The target is an AcrIIA9-family Cas9 inhibitor from Listeria: MGTIDIKDWTIKQNAIQKMLKEMEEEHTGTDDIVHNWICEQDDITLFEGVMKKGRTIKDAIQYCATKASSQKTDNVAMIDDQTVFSWIREYFLLEKLPNNKGKAVVKANAT

The starting design is an 89-residue minibinder: NIIYAEMLRRGVESDDPEVIEMIVDAAIEEEYEFYEELEEAGEGKYEYEYEELTPEKIRRTRRILRREIRELIDEFIGFVLEKLERANQ

The predicted pose of the binder on its target:
Amino acid sequence: MGTIDIKDWTIKQNAIQKMLKEMEEEHTGTDDIVHNWICEQDDITLFEGVMKKGRTIKDAIQYCATKASSQKTDNVAMIDDQTVFSWIREYFLLEKLPNNKGKAVVKANAT
Amino acid sequence: NIIYAEMLRRGVESDDPEVIEMIVDAAIEEEYEFYEELEEAGEGKYEYEYEELTPEKIRRTRRILRREIRELIDEFIGFVLEKLERANQ
């Protein structure tokens, strides 16, 4: 049996709606994968991170691209999904927005 | 602030739409408390991007709450009915 803490529930619902608003704009399949993964987490700290000002899925993916490129790979990094999602979570938990100027493409394993 | 515990205390036959609306009303009241706490914190509105409680947002929130509360009530009713069958009522 589950429980509903309304304050936690409210945070989660607002985070879902914020992400849905972002997905109304032009987006990729990678954006969809990240969005779905976040929605599946039972993790109130992550949803609080989503609600922070200026946080977006696109910037989370750019954060992952920057981290991947710092490992000096010449192509799209073949990084497993678990590592990518750990970086996604890390991005949303940061206290201040990072500078996401990287050009690398990050690809979640879609198998 | 545990809605599930409140549903358990209100009993087995709370599948009545009127009872669901009362529970939803209580949940909405707690949501207003959350927004008041954000305003009292002073910095909450500048660090976070919560939507305002517009009539449209409240209507959407109520719809989602009705669905989730009904699912919890149905699960609870199923549990109690199983227990009553074992008590040979």

The site runs from the target's N-terminal tail, around Ile4, along a helical surface bearing Ile6, Trp9, Asn14 and several lysines, and includes a separate stretch from Met51 to Gly54. All structures here are computed, as is every verdict on whether a swap strengthens, weakens or preserves binding; nothing is measured. Each trial alters the baseline, meaning the best binder so far.

Trial 1. Does the Arg60→His variant bind the target more tightly than the starting design?

Result: No, predicted binding is essentially unchanged. Arg60, on the binder's third helix, only grazes target Gln17, and histidine makes no lasting contact. There seems to be little to lose here in this design, and the baseline stays.

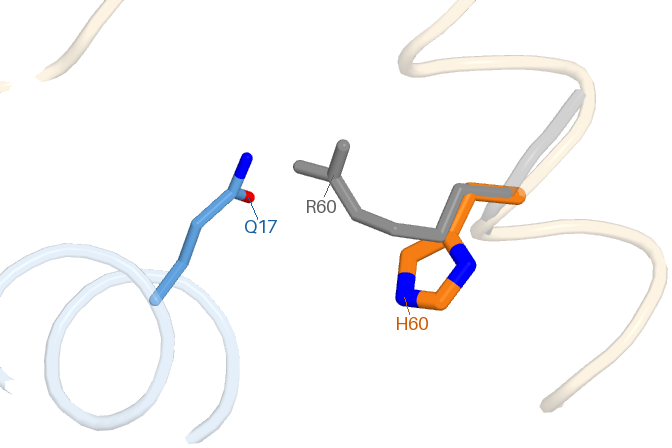
Arg60→His beside target Gln17, with the old side chain in gray, the new one in orange and the target in blue. Here and below, any dashes link polar atoms that lie close in one sampled model; a bond that most other predictions lack is treated as absent in the text.

Trial 2. With Glu68→Asp, does the binder become less sticky toward the target?

Result: No, it is predicted to become stickier. Both acids, on helix 3, hydrogen-bond to target Trp9 and lie against it, but aspartate is one carbon shorter. The binder shifts: its Ile64 now meets target Gln13, Glu75 meets target Ile4, and Phe76 meets target Ile6. Meanwhile binder Ala27 and Tyr50 leave target Ile6 and Ile11, respectively. Holding the tryptophan on a shorter tether may seat the binder better. Asp68 joins the baseline.

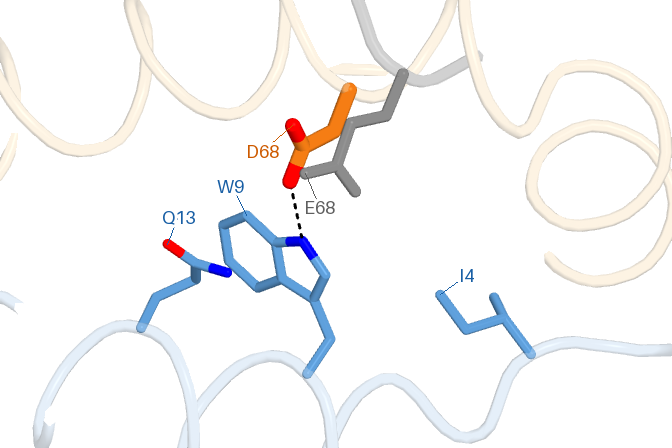
Glu68→Asp with target Ile4, Trp9 and Gln13.

Trial 3. Is the effect of Glu37→Lys on affinity positive, negative or null?

Result: Negative, by prediction. Glu37, on binder helix 2, lightly brushes target Lys7, so the swap brings two positive charges close together. The binder moves, with its Phe34 leaving target Lys7 for Asn14 and Met51, while binder Tyr50 loses those same partners. Charge repulsion is the likely trigger. The baseline keeps Glu37.

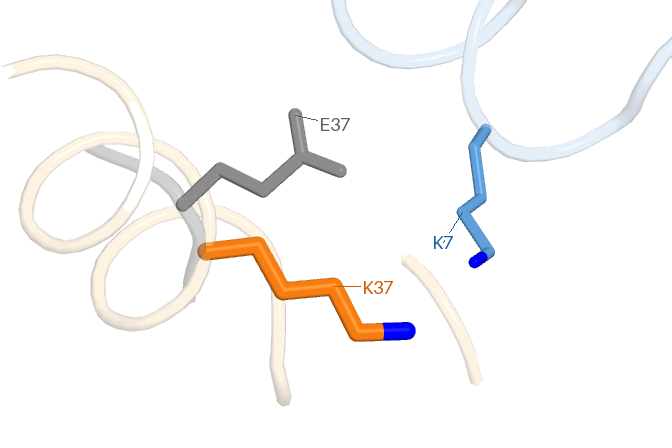
Glu37→Lys near target Lys7, with the old binder superimposed on the new pose.

Trial 4. True or false: a variant combining Tyr4→Leu, Glu31→Ile, Tyr46→Gly and Ile64→Leu would outperform the baseline in binding the target.

Result: True, it is expected to outperform it. On binder helix 2, Glu31 rests only against target Thr10, whereas isoleucine also reaches Ile6 and Trp9. On helix 3, Leu64 keeps target Trp9 but gives up Gln13 and Gln17. Binder positions 4 and 46 have at most a glancing contact before or after. Elsewhere, binder Tyr35 gains a hydrogen bond to target Asn14 and Ala27 returns to target Ile6, though helix 4 loses some packing.

Replacing an acid with a nonpolar side chain beside a hydrophobic patch is a plausible benefit, but no swap can be credited alone. All four enter the baseline.

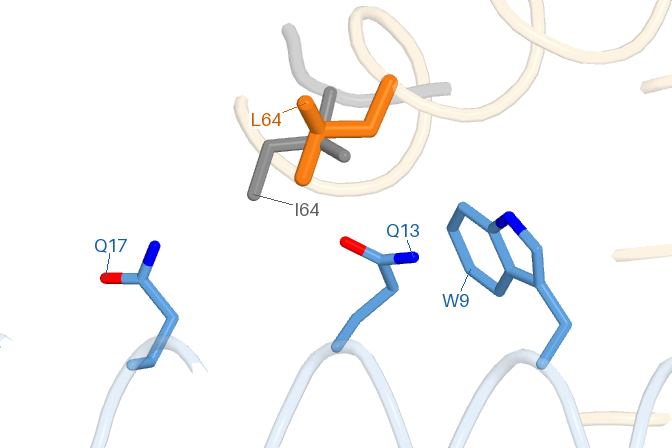
Ile64→Leu with target Trp9, Gln13 and Gln17.

Trial 5. Does a variant with Glu37→Tyr, Glu47→Asp, Tyr48→Phe and Phe76→Tyr bind more tightly than the baseline?

Result: No; modelled binding is weaker. In the binder's loop, Asp47 preserves the backbone hydrogen bond with target Lys53, and Phe48 still lies against target Met51 and Lys52. Tyr37 removes an acid near target Lys7 and finds no stable partner, while position 76, on helix 4, trades target Met1 for Ile6. These modest changes reveal no clear culprit, and none of the swaps is kept.

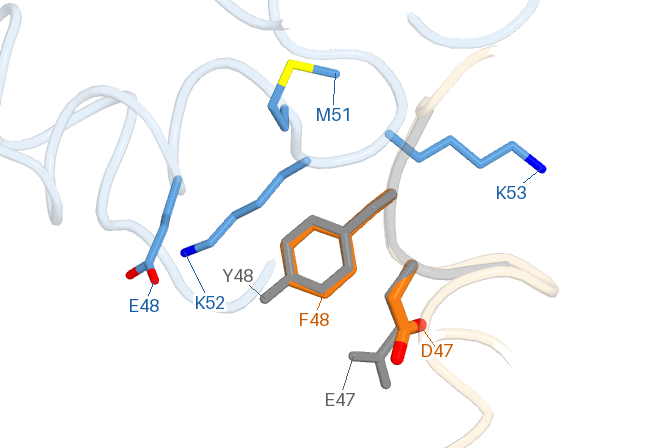
Tyr48→Phe and Glu47→Asp with target Glu48, Met51, Lys52 and Lys53.

Trial 6. Does Glu49→Asn make the binder less sticky?

Result: Yes, far less sticky in the prediction. Glu49, in the binder's loop, forms a salt bridge with target Lys18, pairs backbone to backbone with Met51, rests against Lys53 and hydrogen-bonds to the backbone of Gly54. Asparagine is shorter and uncharged, and the variant cannot be placed reliably on the target. This suggests that Glu49 is an anchor, and it stays.

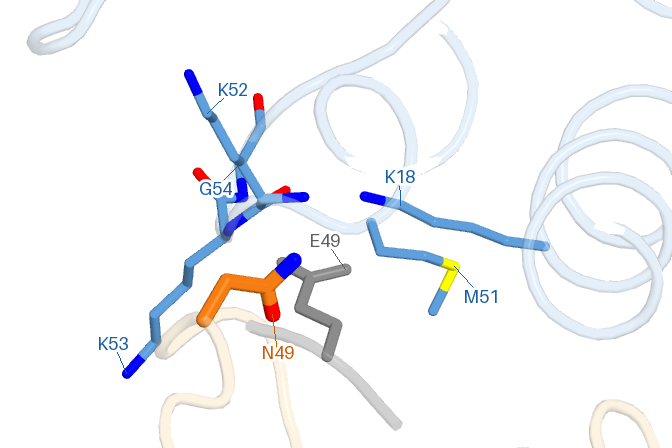
Glu49→Asn overlaid on the earlier pose, with target Lys18 and Met51 through Gly54.

Trial 7. Is the effect of Glu49→Leu on affinity positive, negative or null?

Result: Strongly negative, as computed. Leucine offers nonpolar bulk, but its side chain can neither pair with target Lys18 nor accept a hydrogen bond from Gly54. No dependable pose emerges, so packing apparently cannot replace those polar interactions. The swap is dropped.

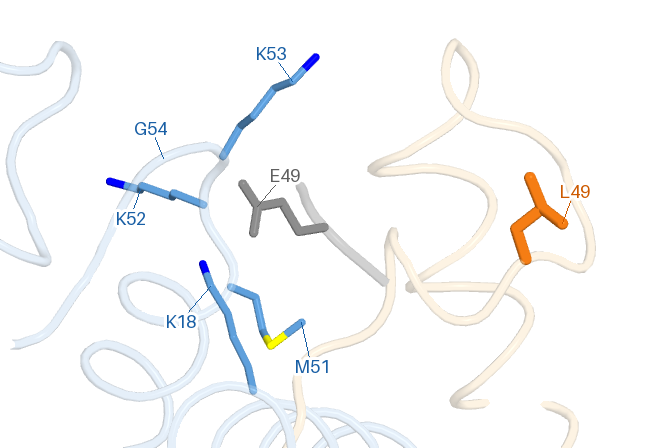
Glu49→Leu placed on the earlier pose, among target Lys18 and Met51 through Gly54.

Trial 8. True or false: the Leu65→Ile variant would bind better than the baseline.

Result: False, it is predicted to underperform. Both side chains sit against target Trp9 from binder helix 3, so the contacts do not explain the loss. Isoleucine branches closer to the backbone, which might suit the helix or the fit against the ring less well. Leu65 remains.

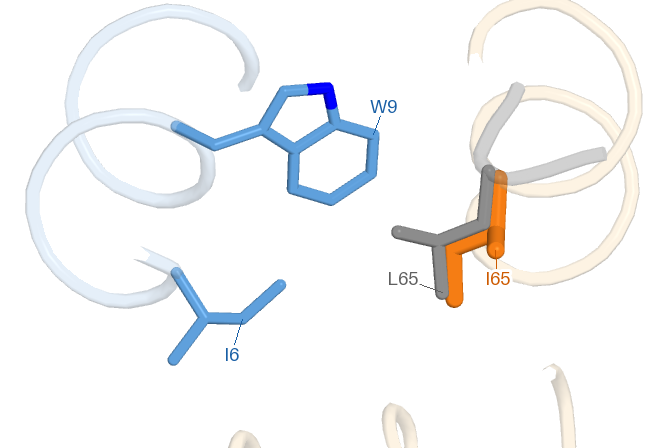
Leu65→Ile with target Ile6 and Trp9.

Trial 9. Does the Glu49→Gln variant hold the target more tightly than the baseline?

Result: No; predicted binding is far weaker. Glutamine has glutamate's length and can still form hydrogen bonds, yet this variant also lacks a trustworthy pose. The close match in shape points to the negative charge, facing target Lys18, as the missing ingredient. The baseline is unchanged.

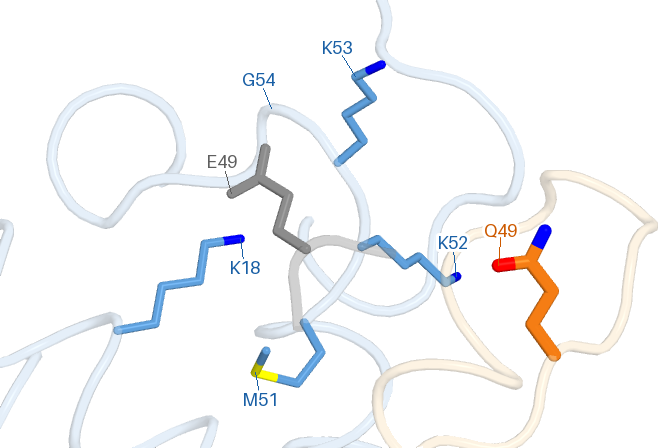
Glu49→Gln superimposed on the earlier pose, with target Lys18 and Met51 through Gly54.

Trial 10. With Ile3→Ala, does the binder lose stickiness toward the target?

Result: No, it becomes stickier in the model. Ile3, on binder helix 1, leans on target Ile4, and alanine gives up that contact. However, binder Glu75 on helix 4 now packs against target Ile4 and pairs with its backbone, while binder Leu72 releases the tail. Binder Glu30 also gains contact with target Lys7. The smaller side chain may free the tail to settle along helix 4. Ala3 is carried forward.

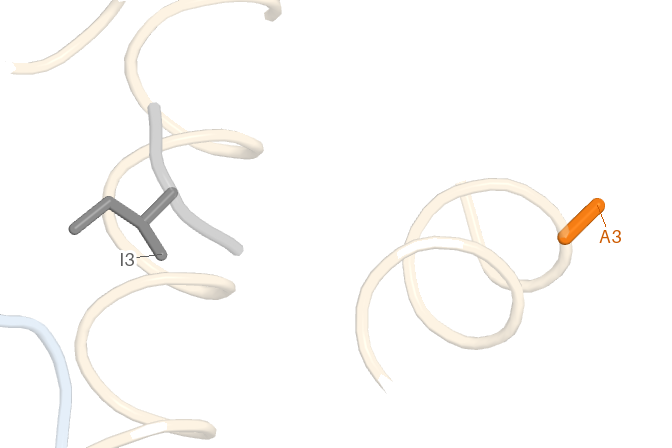
Ile3→Ala, with the old binder overlaid on the new pose and no target residue near enough to draw.

Trial 11. Taken together, do Phe34→Thr, Tyr48→Phe, Tyr50→His and Arg60→Asn have a positive, negative or null effect on affinity?

Result: Negative, and the predicted loss is large. In the baseline, Phe34 on helix 2 covers target Lys7, Thr10 and Ile11. In the loop, Tyr48 lies on target Met51 and Lys52, and Tyr50 on target Asn14 and Met51. Binder Arg60 by now hydrogen-bonds to target Gln17. The variant has no reliable pose to compare. Lost aromatic surface at positions 34 and 50 is a reasonable suspect, but the effects cannot be separated. All four swaps are discarded.

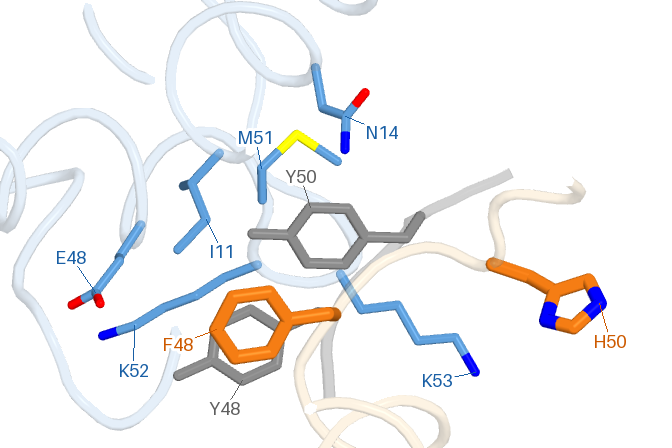
Tyr48→Phe and Tyr50→His with target Ile11, Asn14, Glu48 and Met51 through Lys53.

Trial 12. True or false: Glu49→Asp would improve on the baseline's binding.

Result: False, it is expected to fall short. Aspartate retains the salt bridge to target Lys18 and the backbone pairing with Met51, but loses the hydrogen bond to Gly54. Farther away, binder Glu75 loses its backbone bond with target Ile4. The setback is milder than with the neutral replacements, suggesting that charge matters most and glutamate's reach adds to it. Glu49 is retained.

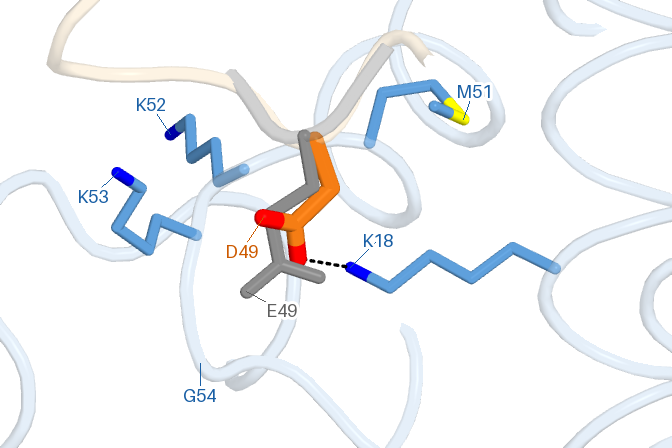
Glu49→Asp with target Lys18 and Met51 through Gly54.

Trial 13. Does a binder carrying Glu47→Gln, Tyr50→Ala, Arg60→Lys and Phe79→Leu bind more tightly than the baseline?

Result: No; computed binding is much weaker. Gln47 keeps the backbone bond with target Lys53, as befits a contact that does not use the side chain. Ala50 loses the ring's packing against target Asn14 and Met51, and Lys60 loses the hydrogen bond to target Gln17. On helix 4, Leu79 holds target Ile6 but no longer Ile4. These losses may add up, though their shares are unknown. The baseline stands.

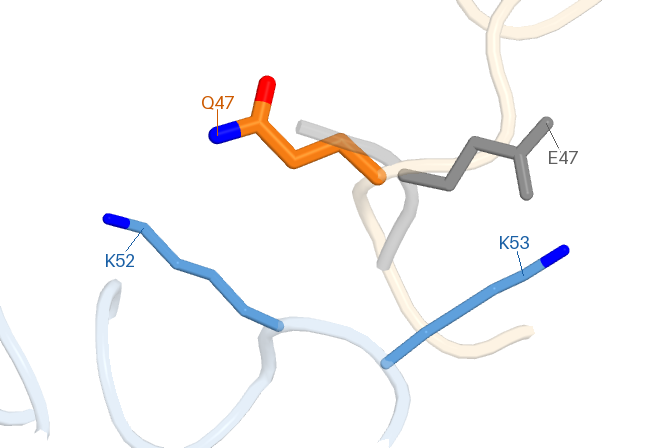
Glu47→Gln beside target Lys52 and Lys53.

Trial 14. With Glu30→Asp, Tyr35→Asn, Glu51→Gln and Asp74→Glu, does the binder become less sticky?

Result: Yes, it is predicted to be much less sticky. On helix 2, the shorter Asp30 keeps target Ile6 but loses Lys7, and Asn35 lacks tyrosine's hydrogen bond to target Asn14. In the loop, neutral Gln51 only skims target Lys21, where glutamate forms a salt bridge. Position 74, on helix 4, loses a faint contact with target Gly2, and binder Glu75 lets go of target Ile4. Reduced reach and charge may both contribute. None of the swaps is adopted.

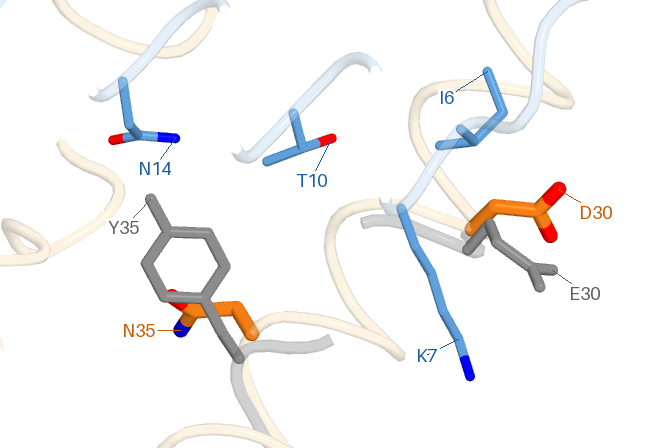
Glu30→Asp and Tyr35→Asn with target Ile6, Lys7, Thr10 and Asn14.

Trial 15. Is the effect of Lys45→Ser on affinity positive, negative or null?

Result: Essentially null, by prediction. Neither residue at this binder loop position stays in touch with the target, which probably explains why the change in size and charge matters so little. The baseline keeps Lys45.

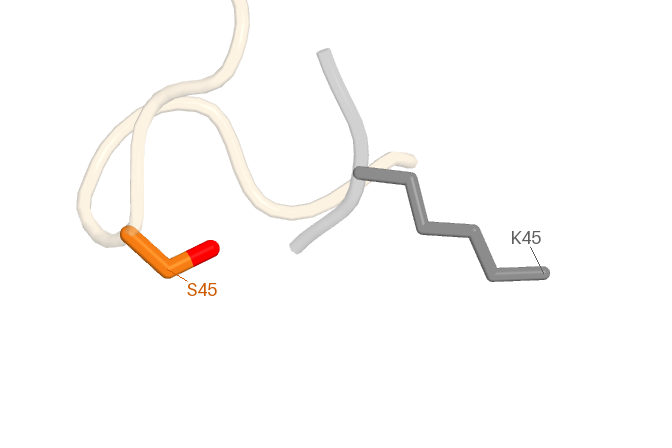
Lys45→Ser, with the old binder superimposed on the new pose and no target residue close enough to show.

Trial 16. True or false: the Glu75→Leu variant would outperform the baseline in binding the target.

Result: False, it is predicted to underperform badly. Glu75 packs against target Ile4 and pairs with its backbone, whereas leucine hardly meets it. Binder Glu30 also loses target Lys7. Leucine has the same backbone groups available, so the side chain presumably helps position the target's tail for that bond. Glu75 stays.

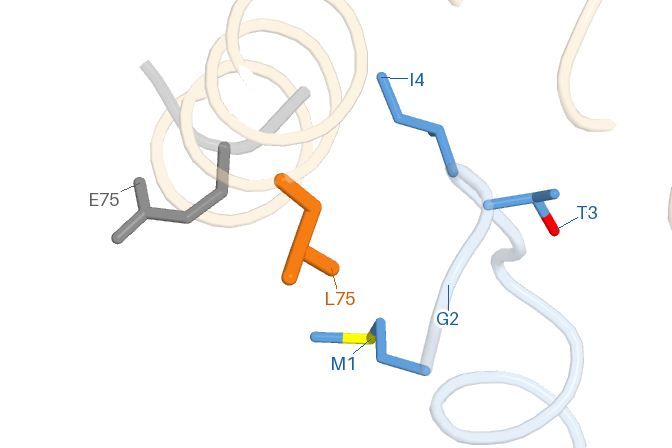
Glu75→Leu with target Met1, Gly2, Thr3 and Ile4.

The best design overall is the one from trial 10: NIALAEMLRRGVESDDPEVIEMIVDAAIEEIYEFYEELEEAGEGKGEYEYEELTPEKIRRTRRLLRRDIRELIDEFIGFVLEKLERANQ

It carries Ile3→Ala, Tyr4→Leu, Glu31→Ile, Tyr46→Gly, Ile64→Leu and Glu68→Asp. Its predicted binding is far better than that of the starting design, and its interface is modelled with confidence.

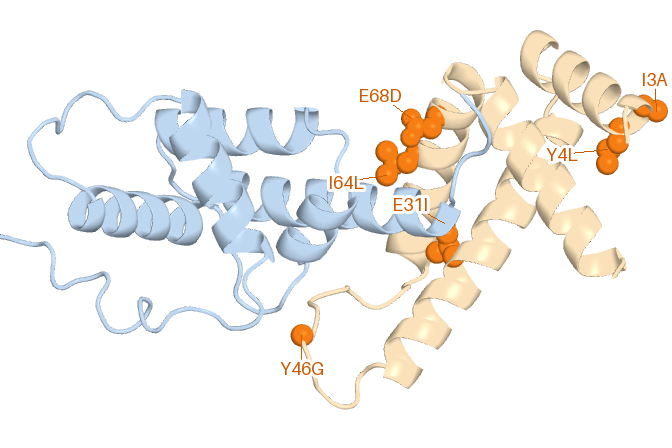
The final complex, with the target in pale blue, the binder in pale orange and the side chains that differ from the start as orange spheres.

What does this target want from a binder?

The predictions most clearly favor glutamate at binder position 49, with the charge to pair with target Lys18 and the reach to meet Gly54. The surrounding loop supplies backbone pairing at position 47, aromatic rings at 48 and 50 against target Met51, and an acid at 51 for target Lys21.

Around target Ile6 and Trp9, the favored design offers a nonpolar surface from binder Ile31, Leu64 and Leu65, with the short Asp68 hydrogen-bonding to the tryptophan. Binder Phe34 covers the neighboring helical face, and Tyr35 reaches target Asn14. At the target's tail, the predictions favor a small residue at binder position 3 and glutamate at 75, with binder Phe76 and Phe79 against target Ile4 and Ile6. Support for positions 3, 49, 65, 68 and 75 comes from single swaps; the others rest on modelled contacts and grouped swaps.

The predictions argue against neutralizing or shortening binder Glu49, placing a positive charge at 37 beside target Lys7, or using isoleucine at 65 or leucine at 75. Less directly, they also discourage shrinking the binder's aromatic side chains at the interface.